# Fitting a minibinder to a SocA-like Panacea domain

A tyrosine on one of the target's loops lay among aromatic and charged side chains of our 77-residue minibinder. That target was an antitoxin SocA-like Panacea domain-containing protein.

The target sequence: MPMTALQLGSELVRRSAARNQTVTNLAVQKLAYFAHGWHLALLDRPLVDSAFEAWRYGPVLPQLYHAYKAFGNNPIPPSHALVASQPGAALDDVSSALVERVLELYGSQTTKRLVELSHDPKGPWMPAYSDVNVSSTLGDAAIRDYFRSLQSHQ

The starting binder: NLIDELLKLLRSGDGKSSTKEYIRKVKMFLDRMADRQMKFGGDDPEHRRFLRKLFGRDDDDITDKDFFEDEEKEFRR

Here is the predicted structure of the unmutated complex.
């Protein structure tokens, strides 16, 4: 079963802390997007149960943004009630391994780099942000198709 | 296609050993495909120009403070 936005946020903050990496609200939004996108692409099922929206600085889970906005631009403490009170996700071994690998690859990147990657003009952010007649919501199918397109040529 | 092969393995999974092999393949494909993605936005001047227009500043100056301030304006009520 996919996680809630708050469960995914807590999983990412806790797992990052275990890697001695701090994350901010902006960084966790990008990590959530990449984790969800690879989960869709490689496992053919969603990681999170709510939709990303195309915001100016890339894809965002609005519920997670609102929960973490009290931290401003500061690192999100894993010990804070907003994080620690979320029940641990019962991720199967494959999903857990995928999330850990995403954190290993993307969690070492600067926030600036994560933002740049999330704006790929071939990805789902651009049409959702640019088209005033379409919802700013990024569909899971569009996210999945983008991440799958990365298997073919450069 | 590599994704189709991965999905076939997922659907045919039957136990502990198939799970370990499946995890290994998922990691292998993720590494390979993420490497291709991470080359995006490197020396592409058209993309850098687009981002400068979008943010109203050099994308090298983007910080968590900028994100919080810009998005907070949208939700301030």
């Amino acid at each position: 079963m996919p996680m809630t936005a708050l469960q995914l946020g807590s999983e990412l903050v806790r797992r990052s802390a275990a890697r001695n990496q701090t994350v901010t609200n902006l960084a966790v939004q990008k990590l959530a997007y990449f984790a969800h996108g690879w989960h869709l692409a490689l496992l053919d099922r969603p990681l999170v149960d709510s939709a990303f929206e195309a915001w100016r600085y890339g894809p965002v889970l609005p519920q997670l943004y609102h929960a973490y906005k009290a931290f401003g631009n500061n690192p999100i403490p894993p010990s804070h009630a907003l994080v620690a009170s979320q029940p641990g996700a019962a991720l199967d071994d494959v999903s857990s391994a995928l999330v850990e690998r995403v954190l290993e690859l993307y969690g070492s990147q600067t926030t600036k780099r994560l933002v740049e990657l999330s704006h790929d003009p071939k990805g789902p952010w651009m049409p959702a942000y640019s088209d005033v007649n379409v919802s700013s919501t990024l569909g899971d199918a569009a996210i999945r198709d983008y991440f799958r397109s990365l298997q073919s040529h450069q | 296609n590599l994704i189709d092969e991965l999905l076939k393995l997922l659907r045919s999974g039957d136990g502990k050993s198939s799970t370990k092999e499946y995890i290994r393949k998922v990691k292998m494909f993720l590494d390979r495909m993420a490497d291709r993605q991470m080359k995006f936005g490197g020396d592409d001047p058209e993309h850098r120009r687009f981002l400068r227009k979008l943010f109203g500043r050099d994308d090298d100056d983007i910080t968590d403070k900028d994100f919080f301030e810009d998005e907070e304006k949208e939700f301030r009520r």

Every structure and binding outcome here was computed, and none was measured. Each design added substitutions to the best binder so far, which we'll call the working design.

## 1. M33Y, E71M, E72L

By the model's reckoning, the M33Y, E71M, E72L variant bound about as well as the start, which stayed our working design. Binder Tyr33 still lay against target Trp38 and Gln151, though it left Arg148 and Leu150. Position 71 kept its partners, and 72 remained peripheral.

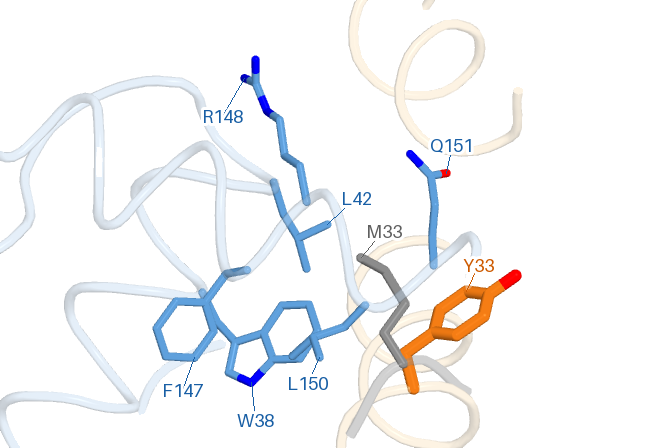
M33Y, with the old side chain gray, the new one orange, and target residues including Trp38 and Gln151 blue. Dashes in these pictures mark polar contacts in a single prediction; the text follows the consensus of the predictions, so the two can differ.

## 2. K27L, Q37V, F55W

With K27L, Q37V and F55W, predicted affinity was about the same, so we kept none. The leucine reached target Ala97 and Arg101, and the tryptophan reached Val115, but the valine gave up hydrogen bonds to target Tyr106 and Tyr146. Gains and losses may have cancelled.

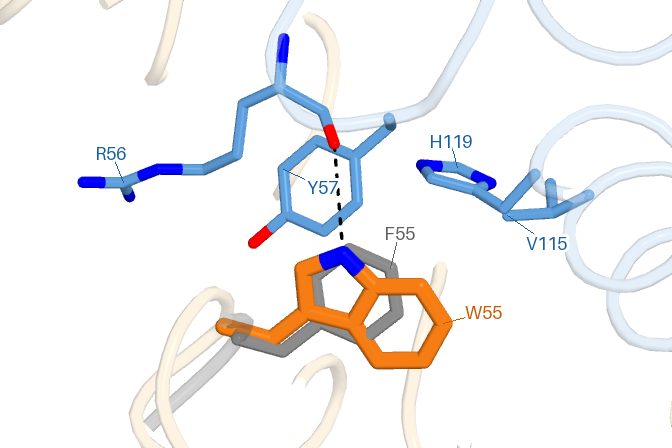
F55W beside target Arg56, Tyr57, Val115 and His119.

## 3. V26M

Carrying V26M, the binder formed a stronger predicted interaction and became the working design. On helix 2, valine had touched target Leu43, whereas methionine reached Ala97 and Leu98. Its longer, flexible side chain probably fitted this hydrophobic patch better.

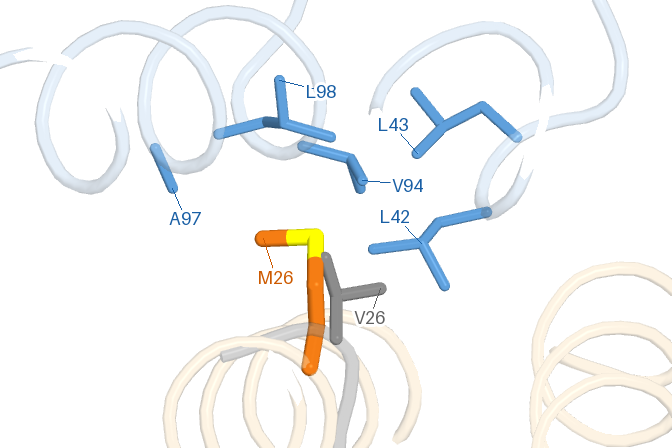
V26M among target Leu42, Leu43, Val94, Ala97 and Leu98.

## 4. Y22M, F50W, F75T

The Y22M, F50W, F75T combination was classed as reducing predicted affinity, and was dropped. Position 22 lost its hydrogen bond to the target's Leu42 backbone and its contact with Leu43. On helix 3, the larger ring at 50 traded target Trp125 for His119 and Pro121. Either change could have hurt, while position 75 had no lasting contact to lose.

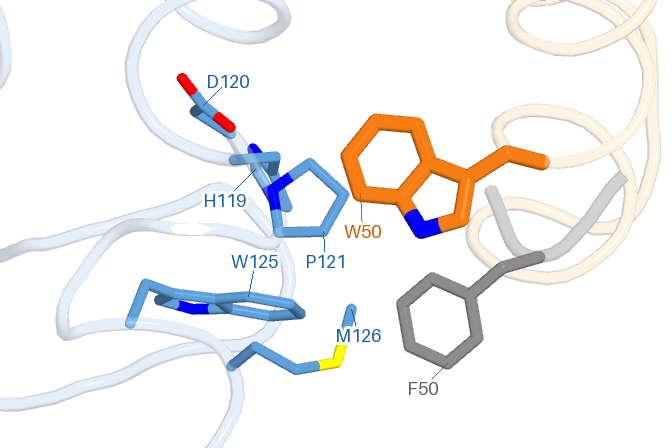
F50W with target His119, Pro121, Trp125 and Met126.

## 5. L54E

For L54E, computed affinity declined from the working design. This helix 3 leucine had nestled against target Arg56, Trp125 and Tyr129, and glutamate found no stable partner. A carboxylate probably suited that largely aromatic surface poorly, and leucine stayed.

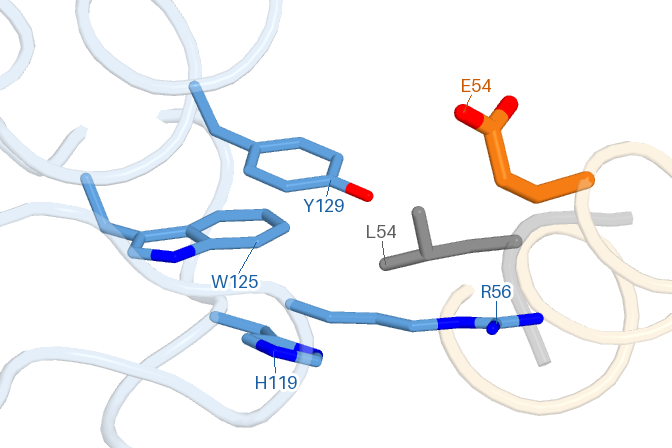
L54E near target Arg56, Trp125 and Tyr129.

## 6. K65I

K65I against the working design was a predicted tie, and was set aside. On helix 4, lysine had rested on target Asn73, which isoleucine only grazed. That contact apparently mattered little.

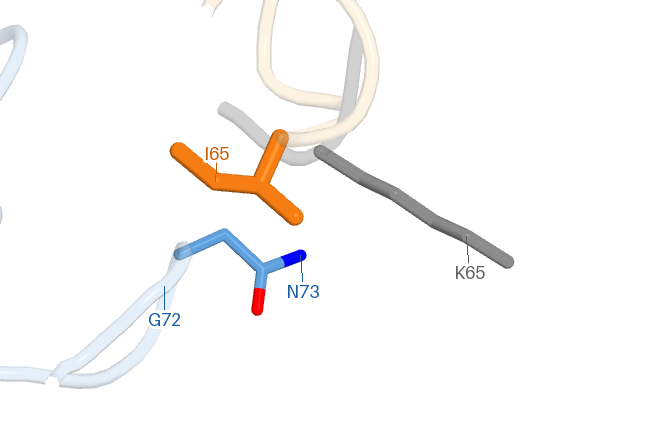
K65I beside target Gly72 and Asn73.

## 7. L2E, Y22M, E71Q

The L2E, Y22M, E71Q variant was, by the model's estimate, as good a binder as the working design, which stood. All three positions lost hydrogen bonds, but the methionine still met target Val94, and the glutamine lay on target Trp55 and Tyr65. So Y22M was tolerable in this company, shifting some suspicion in design 4 toward F50W.

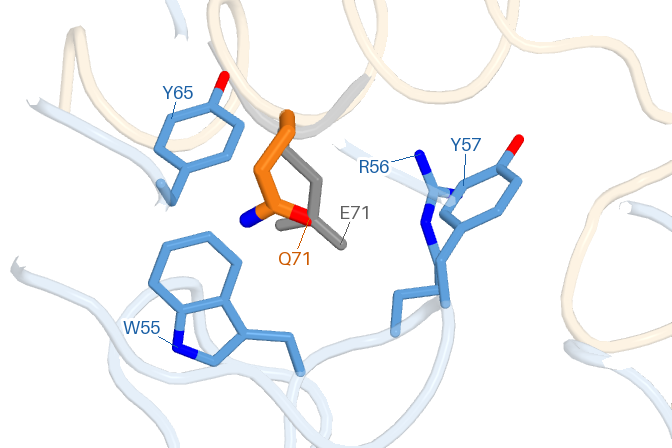
E71Q with target Trp55, Arg56, Tyr57 and Tyr65.

## 8. A34L, L54Y, E74Y

With A34L, L54Y and E74Y, modelled affinity was retained, and none went forward. Position 34 stayed against target Leu105 and Tyr106, while 74 exchanged a salt bridge to target Arg56 for contact with Tyr57. Notice that tyrosine at 54 still covered target Trp125 and Tyr129, consistent with a preference there for a large, uncharged side chain.

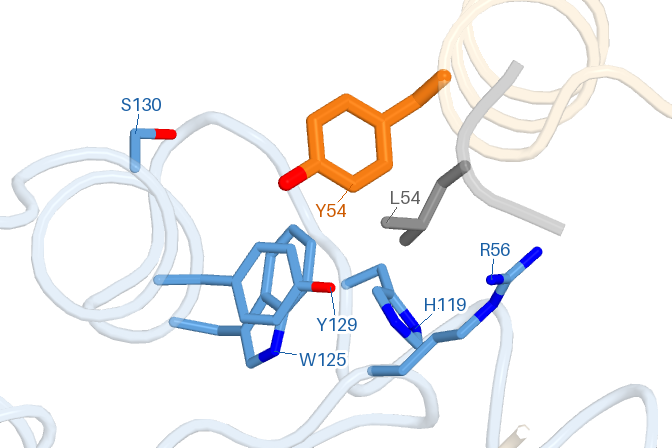
L54Y near target Arg56, Trp125 and Tyr129.

## 9. L7M, D66E, D70N

Carrying L7M, D66E and D70N, the binder made a weaker predicted interaction and was discarded. The methionine on helix 1 kept target Leu43 and added Asp44. Position 66 lost only a glancing touch on target Tyr57, to which 70 remained hydrogen-bonded. These contacts didn't explain the decline.

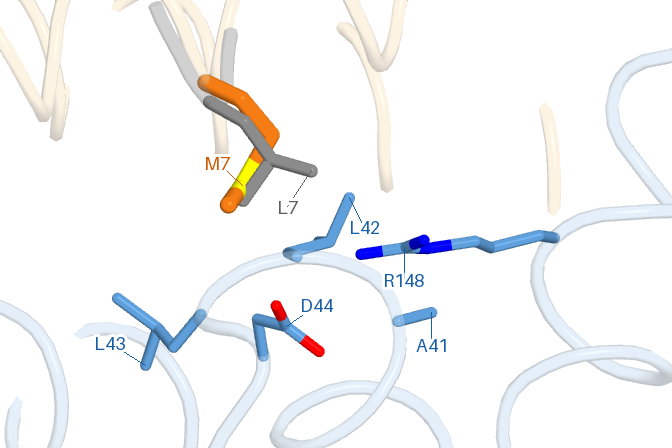
L7M beside target Leu42, Leu43 and Asp44.

## 10. Y22H, M33Y, I62E

Together, Y22H, M33Y and I62E sharply reduced predicted affinity and were rejected. The histidine lost the hydrogen bond to target Leu42 and most of tyrosine's packing. In the binder loop, glutamate at 62 abandoned target Tyr57. Since position 33 kept its partners, and M33Y had appeared in an earlier tie, the other two were the likelier causes.

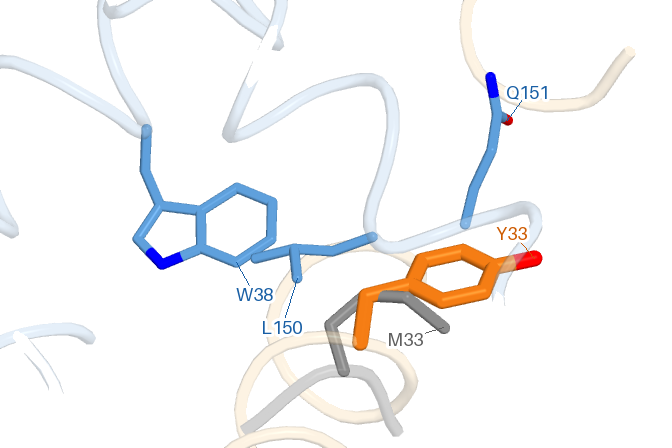
M33Y with target Trp38, Leu150 and Gln151.

## 11. D59F, F68N, E71F

For D59F, F68N and E71F, computed affinity improved, and all three entered the working design. In the loop, aspartate at 59 had sat near the like charge of target Glu116; phenylalanine lay against both Glu116 and Lys112. Position 68 left target Lys69 and Gly72 to hydrogen-bond with Thr24.

At 71, phenylalanine gave up glutamate's hydrogen bonds but settled among target Asn25, Leu26, Gln29, Tyr57, Val60 and Tyr65. Less repulsion and more buried nonpolar surface could both have helped, though no substitution was tested alone.

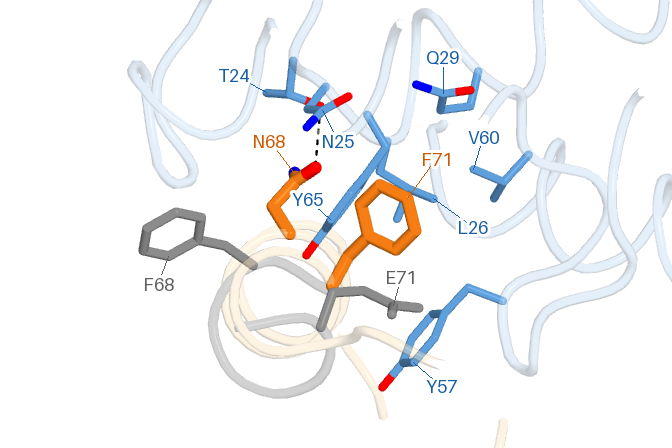
E71F and F68N, with the old binder laid onto the new pose, near target Thr24, Leu26, Tyr57, Val60 and Tyr65.

## 12. Q37Y

Q37Y against the working design ended level in predicted binding, so glutamine stayed. The ring on helix 2 replaced a hydrogen bond to target Tyr106 with packing against Tyr106 and Leu117, apparently an even trade.

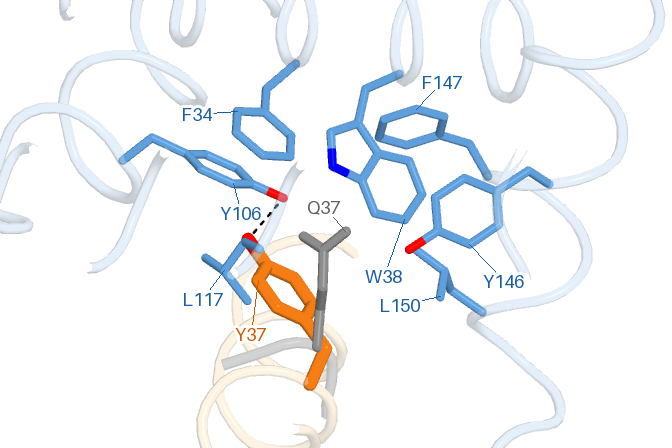
Q37Y among target Trp38, Tyr106, Leu117 and Tyr146.

## 13. R48A, E69I, E74V

By the model's reckoning, the R48A, E69I, E74V variant was a weaker binder, and we left it behind. Position 48 lost its salt bridge to target Glu116, and 69 came away from target Asn73. Position 74 lost both a salt bridge to target Arg56 and packing against Trp55 and Tyr57. We couldn't separate these losses.

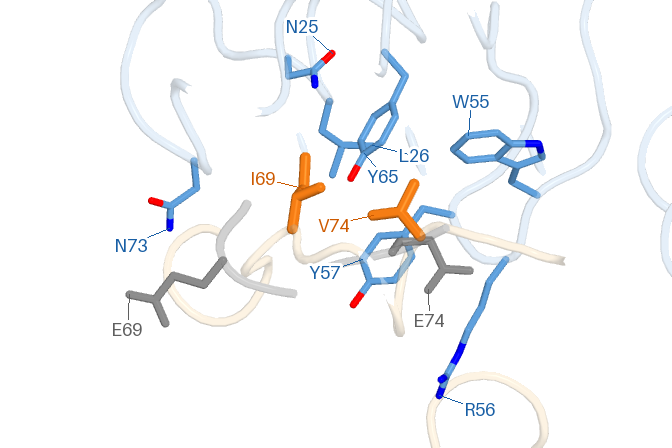
E74V and E69I near target Trp55, Arg56, Tyr57, Tyr65 and Asn73.

## 14. T19R, M38F, F67L

With T19R, M38F and F67L, predicted affinity improved, and this became the working design. On helix 2, arginine formed a salt bridge with target Asp93, which threonine had only brushed. Phenylalanine kept methionine's partners and added target Leu105 and Leu117, while position 67 held its existing contacts.

Charge pairing and broader packing were both plausible contributors. Binder Arg48 lost its salt bridge here too, suggesting that bridge was dispensable.

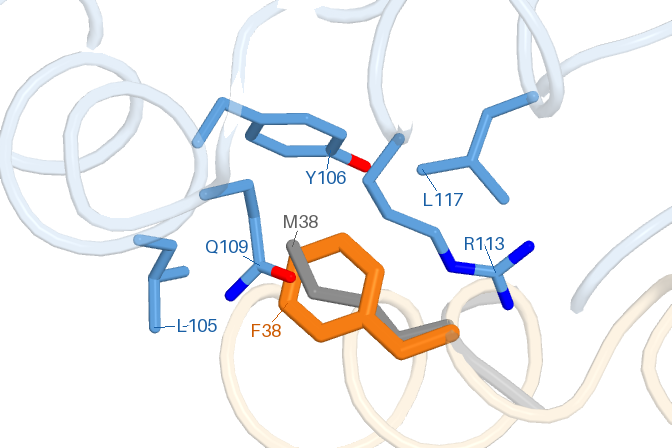
M38F among target Leu105, Tyr106, Gln109, Arg113 and Leu117.

## 15. K27L, L54E, F75P

Carrying K27L, L54E and F75P, the binder formed a weaker modelled interaction and wasn't kept. The leucine added target Ala97, which binder Ile23 and Met26 both lost, and the proline met target Arg56 and Tyr57. Glutamate at 54 kept target Tyr129 but lost Trp125, echoing design 5.

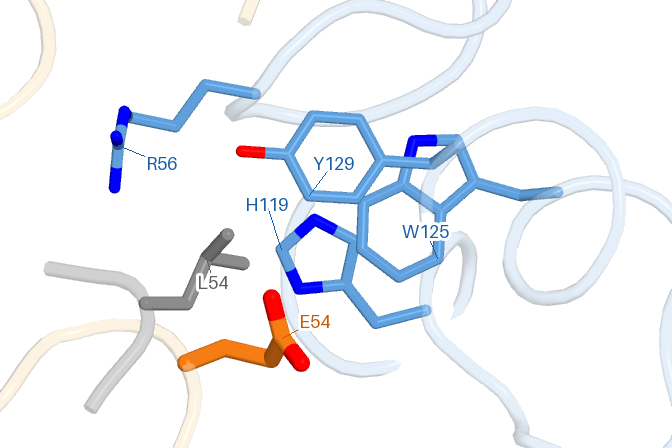
L54E with target Arg56, His119, Trp125 and Tyr129.

## 16. K27L, L54E, R76K

The K27L, L54E, R76K combination was classed as lowering predicted affinity, so the working design stood. Position 27 again gained target Ala97 as its neighbours lost it, and 76 stayed on target Trp55. This time the glutamate made a salt bridge to target Arg56 and a hydrogen bond to Tyr129. These apparently couldn't replace leucine's packing, although K27L may have shared the blame.

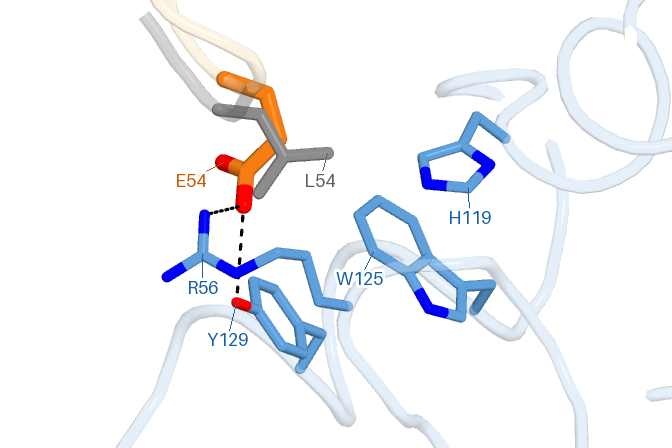
L54E beside target Arg56, Trp125 and Tyr129.

## What this target wanted from a binder

The best binder was design 14, predicted to bind far better than the start. It carried T19R, V26M, M38F, D59F, F67L, F68N and E71F.

Its sequence: NLIDELLKLLRSGDGKSSRKEYIRKMKMFLDRMADRQFKFGGDDPEHRRFLRKLFGRDFDDITDKDLNEDFEKEFRR

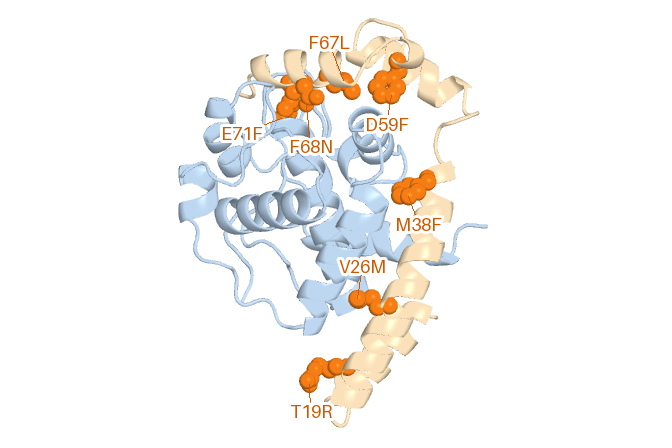
The final complex, with the target pale blue, the binder pale orange, and side chains that differ from the start as orange spheres.

So what did the predictions favor? Along helix 2, they favored hydrophobic side chains with reach. Methionine at 26, against target Ala97 and Leu98, was the only gain traced to a single substitution. Phenylalanine at 38 and arginine at 19, the latter opposite target Asp93, succeeded as part of a group. So did phenylalanine at 59 beside target Glu116, a hydrogen-bonding side chain at 68, and phenylalanine at 71 against our opening tyrosine, target Tyr57.

On helix 3, they favored leucine at 54, or possibly tyrosine, covering target Trp125 and Tyr129. Positions 37 and 65 were more forgiving.

The clearest thing to avoid was glutamate at 54: every design carrying it had weaker predicted binding, even with a salt bridge. More tentatively, the predictions argued against stripping packing from positions 22, 62 and 74, or enlarging the ring at 50.